Engineer: The target is a LytTr DNA-binding domain-containing protein from Chitinophagaceae.

Target sequence: MNAMHAAMQQLNQAVPDSETAWKQFFQEYFPEKVLPDYKSRFLVKKGHQLISLAVSEIRYFYLRDKLTFVKMADNREHILDYTITEIERLISPERFFRVSRQFIISHEAIEKVLVSTHGKLRVEVKPLHPDPIIISRERVPAFKTWMGE

Starting minibinder: HLSPADLARLRTLAKRIKTLSDEIISLLAQAKAIENDEDDAALTAKSFLYRSIFKDAKGVRESQEEFIRIAAQ

Backbone model:
Amino acid sequence: MNAMHAAMQQLNQAVPDSETAWKQFFQEYFPEKVLPDYKSRFLVKKGHQLISLAVSEIRYFYLRDKLTFVKMADNREHILDYTITEIERLISPERFFRVSRQFIISHEAIEKVLVSTHGKLRVEVKPLHPDPIIISRERVPAFKTWMGE
Amino acid sequence: HLSPADLARLRTLAKRIKTLSDEIISLLAQAKAIENDEDDAALTAKSFLYRSIFKDAKGVRESQEEFIRIAAQ
Repeated sequence: MNAMHAAMQQLNQAVPDSETAWKQFFQEYFPEKVLPDYKSRFLVKKGHQLISLAVSEIRYFYLRDKLTFVKMADNREHILDYTITEIERLISPERFFRVSRQFIISHEAIEKVLVSTHGKLRVEVKPLHPDPIIISRERVPAFKTWMGE
Repeated sequence: HLSPADLARLRTLAKRIKTLSDEIISLLAQAKAIENDEDDAALTAKSFLYRSIFKDAKGVRESQEEFIRIAAQ
């Protein structure tokens, strides 16, 4: 912090030279408020317990019967009080990809990716999910780009 | 005292941070404006925007770290 303020003062001739202008410069050029703050944990209520789920342990999210489920690495499931759309905003797009309206998966969840008919892909996940996870032809290029990350 | 080269580098980093931060604000607004979650085109547009935001945020953080490193020498 002090070293940064000193450097900003040396930049003064190319940047505003008042204390107010330097405070605005600092806020403008180091704008922590605008940077995404991806969740590292989700809190769930299960009966009388509060359980903190580490996002690092989450393999995939899915929609079933209008409820959002999260599947953990240990095969446990929880209901989240978030929509799939809300979750997509809250988690790192480097780690997770929304493959369809119903599914968001992590890299770690992928067991196999199989070529399917009509330019689609089918994803087998771990822990196992009983329903097919299909990636539409339109979404395939985006999915392949994400997988190579 | 920072050298003239160091000062030029700090100015470049500050401009990059501002440019990327302004872009993040714009990308967030574009993502919020996509109301449809029902079709593949909307999902694809949002995926692109969220990935772009992530990349820009990483660029901001990296530029901030380099700025601090030069300023603290």

Analyst: None of these binders has been made or assayed; structures and outcomes alike are predictions.

Engineer: What does Lys18→Glu/Phe67→Asn do to the starting binder?

Analyst: It is predicted to be very harmful, leaving no reliable placement on the target. Binder Lys18 has no steady contact, but Phe67 rests against target Met4, Leu11 and Phe30. Polar asparagine probably suits that greasy patch poorly, though either replacement could be responsible.

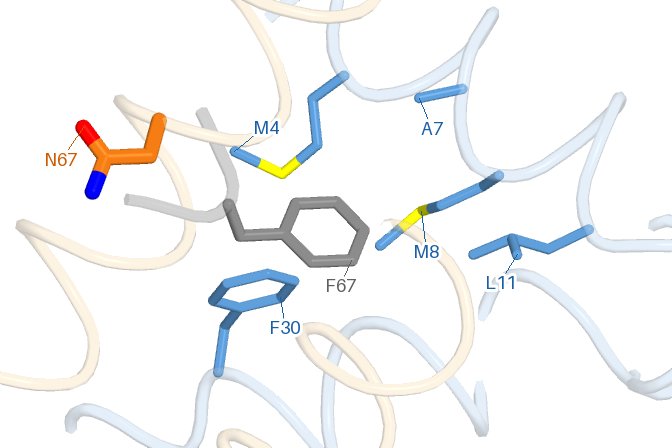
Phe67→Asn laid onto the earlier pose near target Met4, Leu11 and Phe30, with the old side chain gray, the new one orange and target residues blue. Dashes in these pictures mark polar contacts in a single prediction; only those that persist from model to model count as bonds in the text.

Engineer: What about Leu2→Thr/Lys46→Leu/Tyr50→Gln?

Analyst: The calculation strongly disfavors it and finds no convincing complex. In the starting binder, Leu2 touches target Ala7, Lys46 grazes target Thr85 and Glu88, and Tyr50 lies across target Glu88, Arg89 and Pro93. Losing that broad ring from the second helix is one plausible cost.

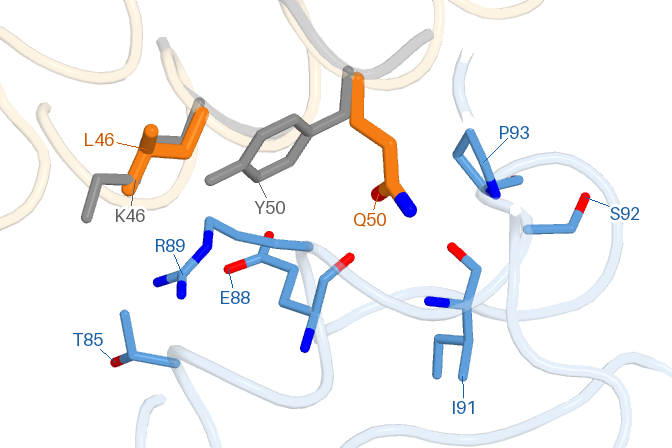
Tyr50→Gln/Lys46→Leu laid onto the earlier pose beside target Glu88, Arg89 and Pro93.

Engineer: And Lys18→Trp/Leu43→Ser/Gln64→Phe?

Analyst: This variant comes out far behind, with its placement uncertain. Binder Leu43 normally nestles against target Arg98, Ser100 and Arg139, while Gln64 meets target Phe30. Serine may be too small and polar to cover the arginines' hydrocarbon stems.

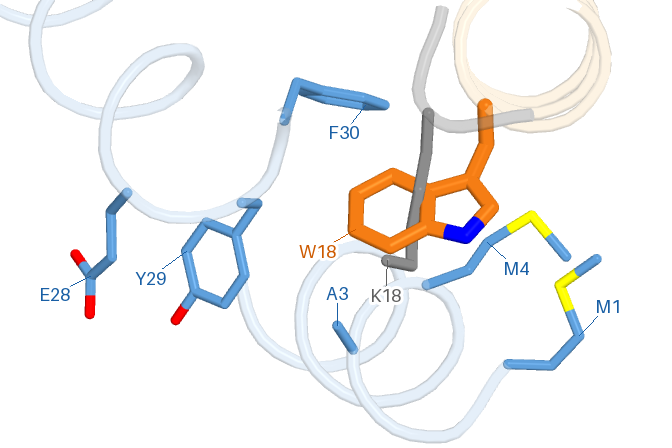
Lys18→Trp with target Met4, Glu28, Tyr29 and Phe30.

Engineer: How does Asp6→Ser/Arg69→Glu fare?

Analyst: It is predicted to bind more tightly and becomes the incumbent, on which further variants are built. Neither position steadily touches the target before or after, so direct contacts don't explain the gain. In the binder's connecting loop, Glu35 gains a salt bridge to target Arg89. Binder Glu38 switches its bridge from target Arg101 to Arg98 and takes over from binder Asp37 in hydrogen bonding to target Thr85.

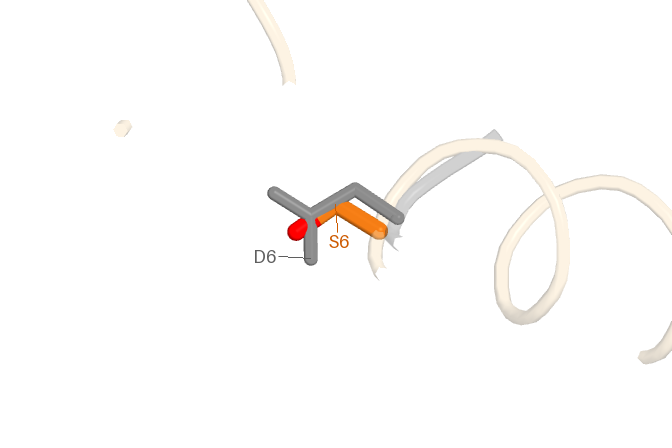
Asp6→Ser, with no target residue near enough to draw.

Engineer: What happens with His1→Phe/Asp40→Gln/Lys46→Asp?

Analyst: It is expected to hurt badly, and no dependable complex emerges. Binder His1 only brushes target Gln10, but Asp40 hydrogen bonds to target Ser136, and the incumbent's Lys46 pairs with target Glu88. Aspartate at 46 could turn that attraction into repulsion.

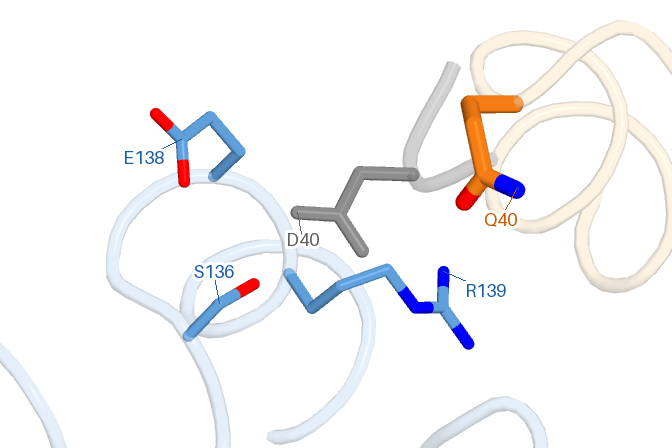
Asp40→Gln laid onto the earlier pose near target Ser136, Glu138 and Arg139.

Engineer: And Lys15→Leu/Ser21→Trp/Asp40→Thr?

Analyst: That is heavily disfavored, with no clear binding arrangement. Binder Lys15 has no steady partner, and Ser21 skims target Val34, where tryptophan might crowd. Threonine at 40 might disturb the aspartate's fit against target Ser136, Glu138 and Arg139.

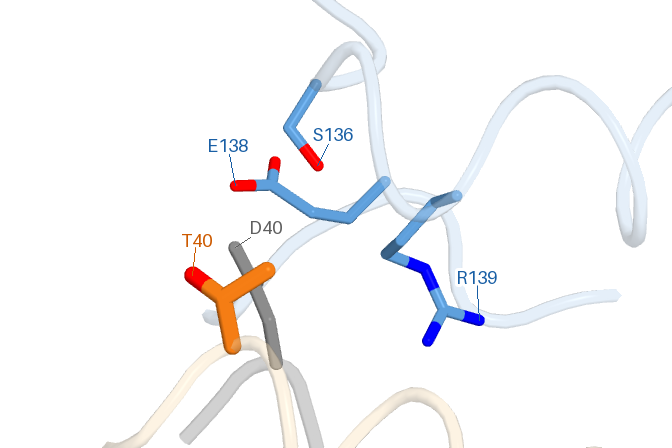
Asp40→Thr beside target Ser136, Glu138 and Arg139.

Engineer: What about Phe54→Ser/Gln64→Tyr/Ile68→Tyr?

Analyst: It is predicted to be harmless but no improvement, so the incumbent stays. Binder Phe54 covers target Tyr38, Pro93 and Glu94; serine keeps the proline contact and hydrogen bonds to the glutamate, perhaps compensating for the ring. Binder position 64 moves from target Phe30 to Pro31, while 68 stays against target Met4.

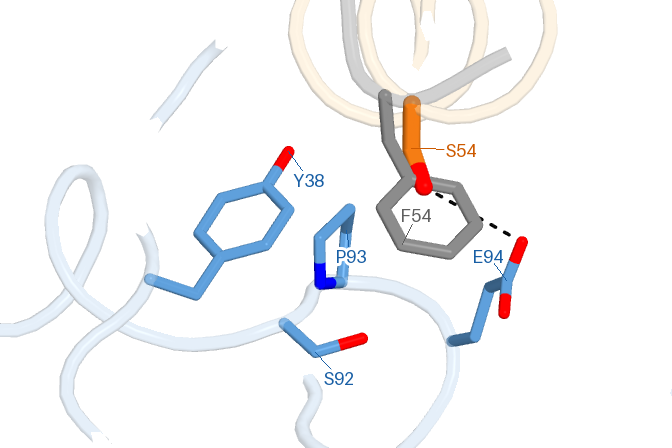
Phe54→Ser beside target Tyr38, Pro93 and Glu94.

Engineer: How about Leu43→Val/Thr44→Val/Arg51→Lys?

Analyst: It falls far behind in the prediction and cannot be placed reliably. Valine at binder 44 lacks the hydroxyl that bonds to target Arg139. The shorter side chains at 43 and 51 may also loosen, respectively, the packing around target Arg98 and a salt bridge to target Glu149.

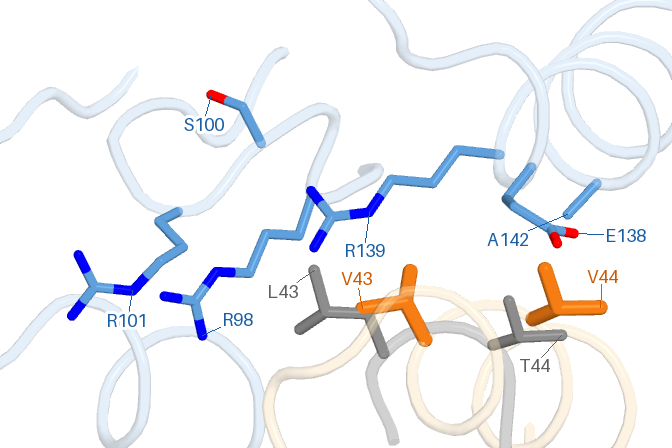
Leu43→Val/Thr44→Val near target Arg98, Ser100 and Arg139.

Engineer: What does Thr44→Ala/Phe54→Gly give?

Analyst: Much weaker predicted binding. Binder Ala44 loses the hydrogen bond to target Arg139, and Gly54 scarcely reaches target Tyr38 and Pro93. Unlike serine, glycine offers no side-chain hydrogen bond in return, and it may destabilize the helix.

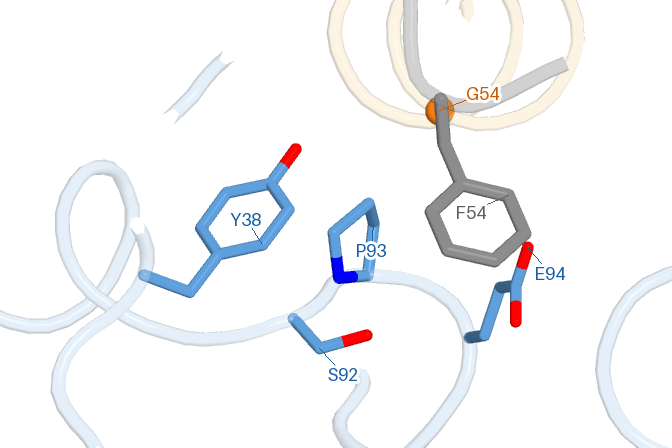
Phe54→Gly beside target Tyr38, Pro93 and Glu94.

Engineer: And Lys46→Asn/Val60→Met?

Analyst: The calculation strongly disfavors this pair. Neutral Asn46 in the binder loses the salt bridge to target Glu88, and Met60 lies against target Tyr29, whereas valine meets target Leu35. Either change could account for the decline.

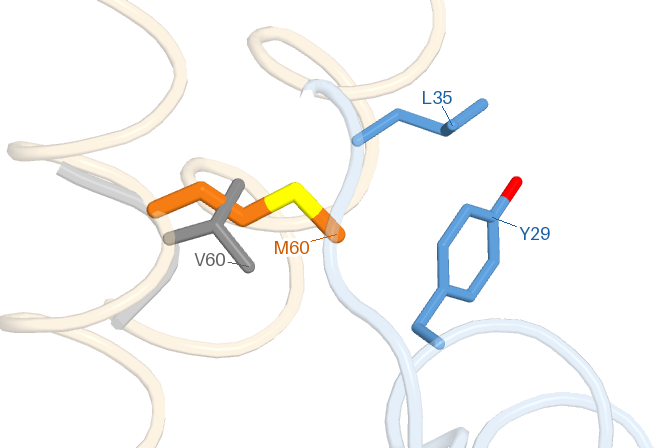
Val60→Met with target Tyr29 and Leu35.

Engineer: What about Arg51→Leu/Gln64→Phe?

Analyst: It is predicted to bind more weakly. Binder Leu51 trades the bridge to target Glu149 for contact with target Thr145 and Trp146, and Phe64 adds target Met4, Phe26 and Pro31 to its Phe30 contact. However, the binder's Glu35 and Glu38 lose their links to target Arg89 and Thr85, which may outweigh the added packing.

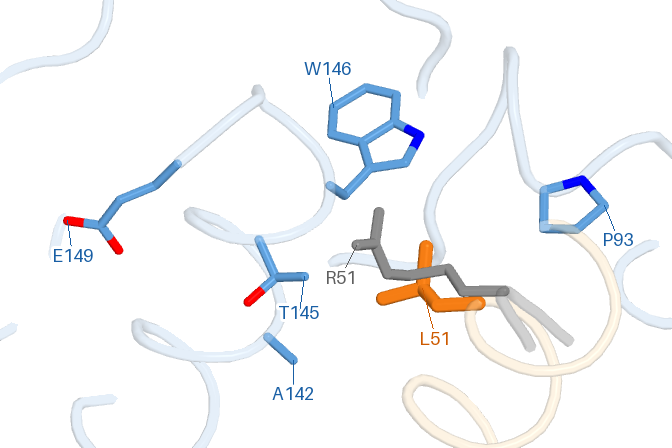
Arg51→Leu near target Thr145, Trp146 and Glu149.

Engineer: How does Arg51→Lys/Phe67→Tyr do?

Analyst: It is expected to be very harmful, with no trustworthy placement. The incumbent's Phe67 sits against target Met4 and Phe26, where burying a hydroxyl could be costly. Lysine keeps the charge at binder 51 but may not reproduce arginine's fit to target Glu149.

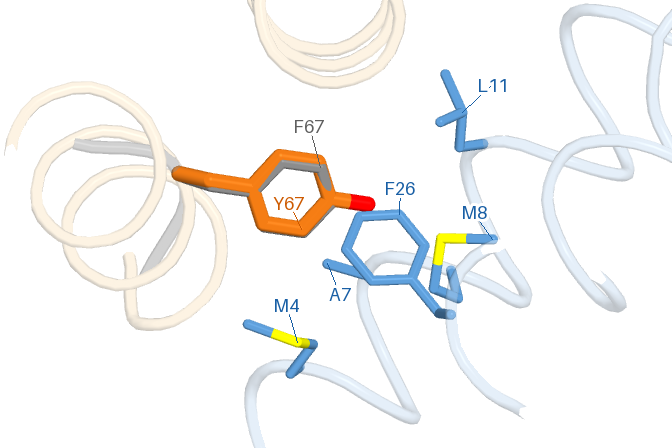
Phe67→Tyr laid onto the earlier pose near target Met4, Leu11 and Phe26.

Engineer: And Leu28→Ala/Lys46→Arg?

Analyst: The prediction is about level, and the incumbent stays. Binder Ala28 gives up only a glancing touch on target Val34. Arg46 preserves the bridge to target Glu88, still near the like-charged target Arg98, suggesting that either positive side chain serves here.

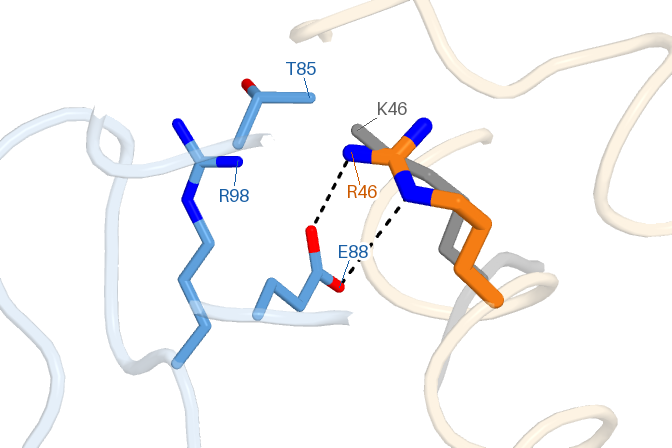
Lys46→Arg with target Thr85, Glu88 and Arg98.

Engineer: What comes of Leu7→Val/Phe54→Val?

Analyst: Binding is predicted to be far weaker. The binder shifts, its position 7 moving from target Gln10 and Leu11 to Val15. Binder Val54 keeps the ring's neighbors, but Arg61 loses its hold on target Leu35 and Pro36. Valine's modest tendency to form helices might contribute at either site.

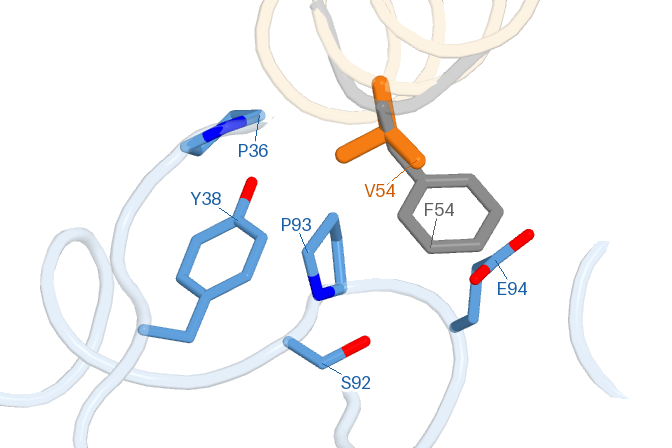
Phe54→Val near target Tyr38, Pro93 and Glu94.

Engineer: What about Leu10→Asp/Glu38→Asp?

Analyst: It is sharply disfavored, and the complex becomes uncertain. Binder Leu10 meets target Leu11, a hydrophobic contact ill suited to a charge. Shortening binder Glu38 may also pull its carboxylate away from target Thr85 and Arg98.

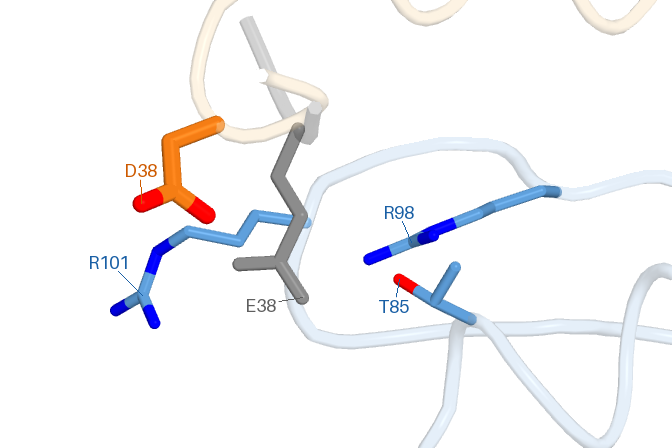
Glu38→Asp with target Thr85, Arg98 and Arg101.

Engineer: And Lys18→Arg/Asp37→Ser/Arg51→Met?

Analyst: This variant comes out ahead in the prediction and becomes the incumbent. Binder Met51 exchanges the bridge to target Glu149 for packing against target Thr145 and Trp146, while binder Phe48 gains target Ala142 and Thr145. Binder position 18 loses its contact with target Phe25, and 37 has no steady partner either way. Flexible methionine may suit this patch, but leucine reaches the same residues in a disfavored variant, so those contacts alone cannot take the credit.

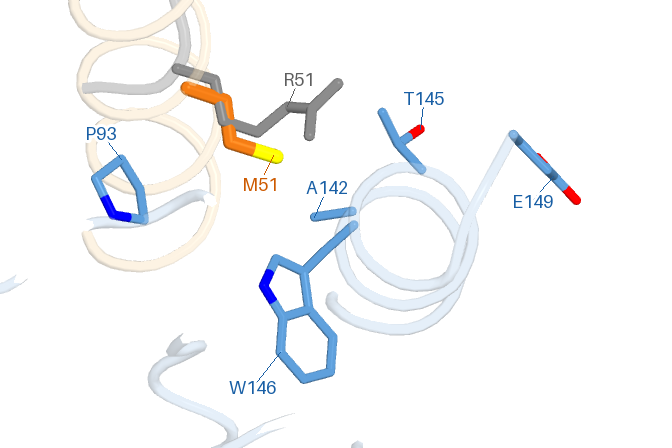
Arg51→Met near target Ala142, Thr145, Trp146 and Glu149.

Engineer: What does Arg18→Lys/Ser37→Asp/Glu69→Arg do?

Analyst: These reversions are expected to hurt. Binder Lys18 touches target Met4 and Asp37 bonds to target Thr85, while Arg69 has no steady contact. Binder Glu35 and Glu38 lose their links to target Arg89, Thr85 and Arg98. At least one of the reverted positions therefore seems to matter indirectly, perhaps through the loop.

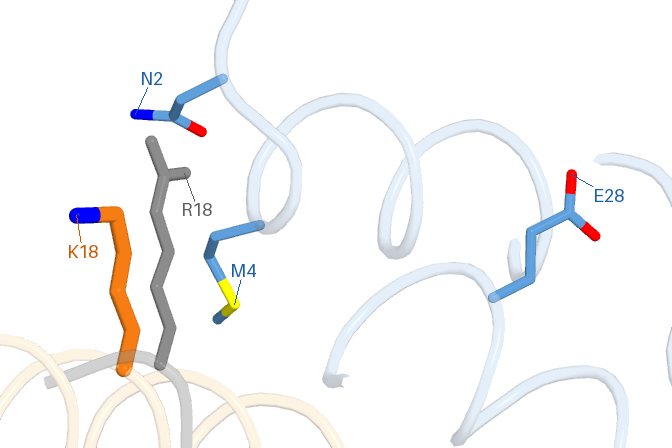
Arg18→Lys with target Asn2, Met4 and Glu28.

Engineer: How about Leu43→Tyr/Phe48→Leu/Ala71→Leu?

Analyst: The calculation puts it far behind. Binder Tyr43 contacts target Arg101 instead of Arg98, Leu48 keeps target Ala142 but loses Thr145, and Leu71 newly reaches target Trp22. The loop's glutamates lose the same links again, possibly displaced by the larger tyrosine, and new polar contacts nearby apparently don't compensate.

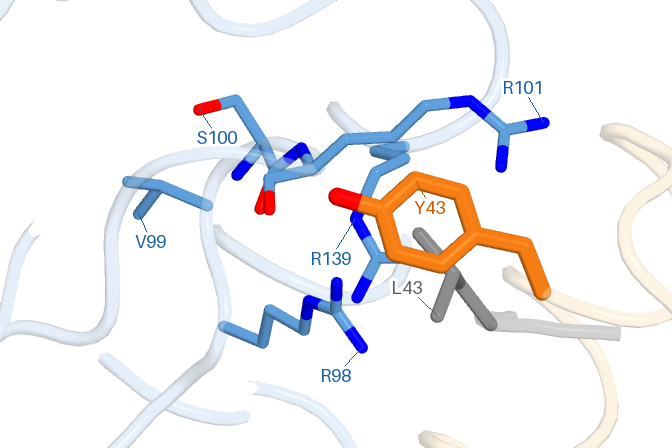
Leu43→Tyr among target Arg98, Ser100, Arg101 and Arg139.

Engineer: And Glu35→His/Ala41→Val/Arg61→Met?

Analyst: It is predicted to be very harmful. Binder His35 touches target Thr85 and Arg89 without the salt bridge, and Val41 loses alanine's backbone hydrogen bond to target Glu138. Binder Met61 still meets target Leu35, so the lost polar links are the likelier explanation.

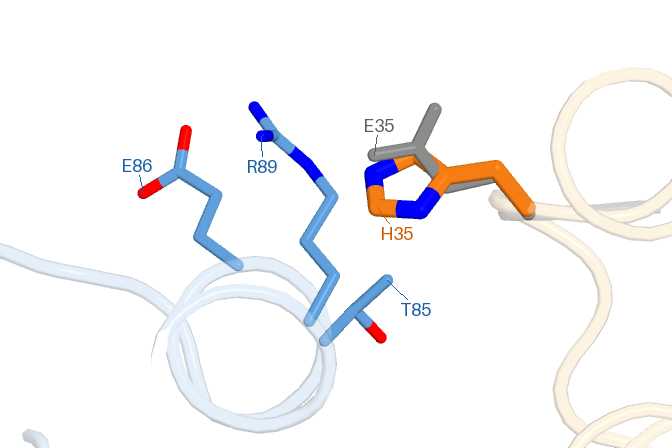
Glu35→His near target Thr85, Glu86 and Arg89.

Engineer: Which design is best overall?

Analyst: The incumbent carrying Asp6→Ser/Lys18→Arg/Asp37→Ser/Arg51→Met/Arg69→Glu. It comes out far ahead of the start, with a confidently predicted interface.

Final sequence: HLSPASLARLRTLAKRIRTLSDEIISLLAQAKAIENSEDDAALTAKSFLYMSIFKDAKGVRESQEEFIEIAAQ

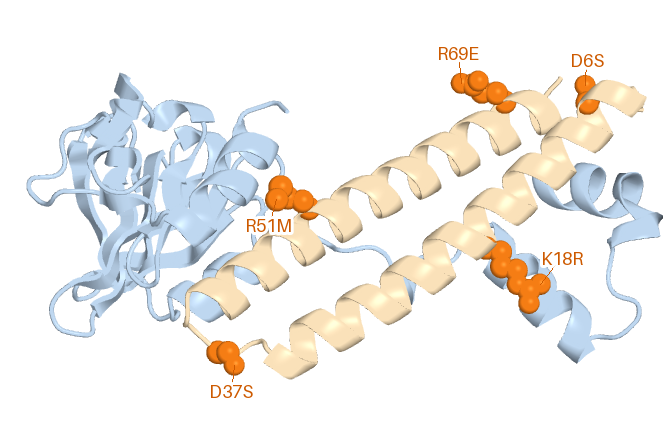
The whole final complex, with the target pale blue, the binder pale orange and side chains that differ from the start as orange spheres.

Engineer: What does this target want from a binder?

Analyst: The predictions favor an interface carried by the binder's second helix and the acidic loop before it, although grouped replacements make each position's role an inference. They favor glutamates at binder 35 and 38 for target Arg89 and Arg98, and lysine or arginine at 46 for target Glu88. Binder Asp40, Ala41, Leu43, Thr44 and Ser47 supply hydrogen bonds and a close fit around target Ser136, Glu138 and Arg139.

Farther along, the favored design uses hydrophobic and aromatic side chains: Phe48 and Met51 around target Thr145, Tyr50 and Phe54 around target Pro93, Val60 at target Leu35, and Phe67 at target Leu11. A hydrogen-bonding serine at 54 is tolerated in one combination.

The calculation disfavors variants that remove the positive charge at binder 46, replace Asp40 or the loop glutamates, resize Leu43, drop Thr44's hydroxyl, put lysine at 51, put glycine or valine at 54, or make 67 more polar. Added packing is favored where the loop's polar links survive alongside it.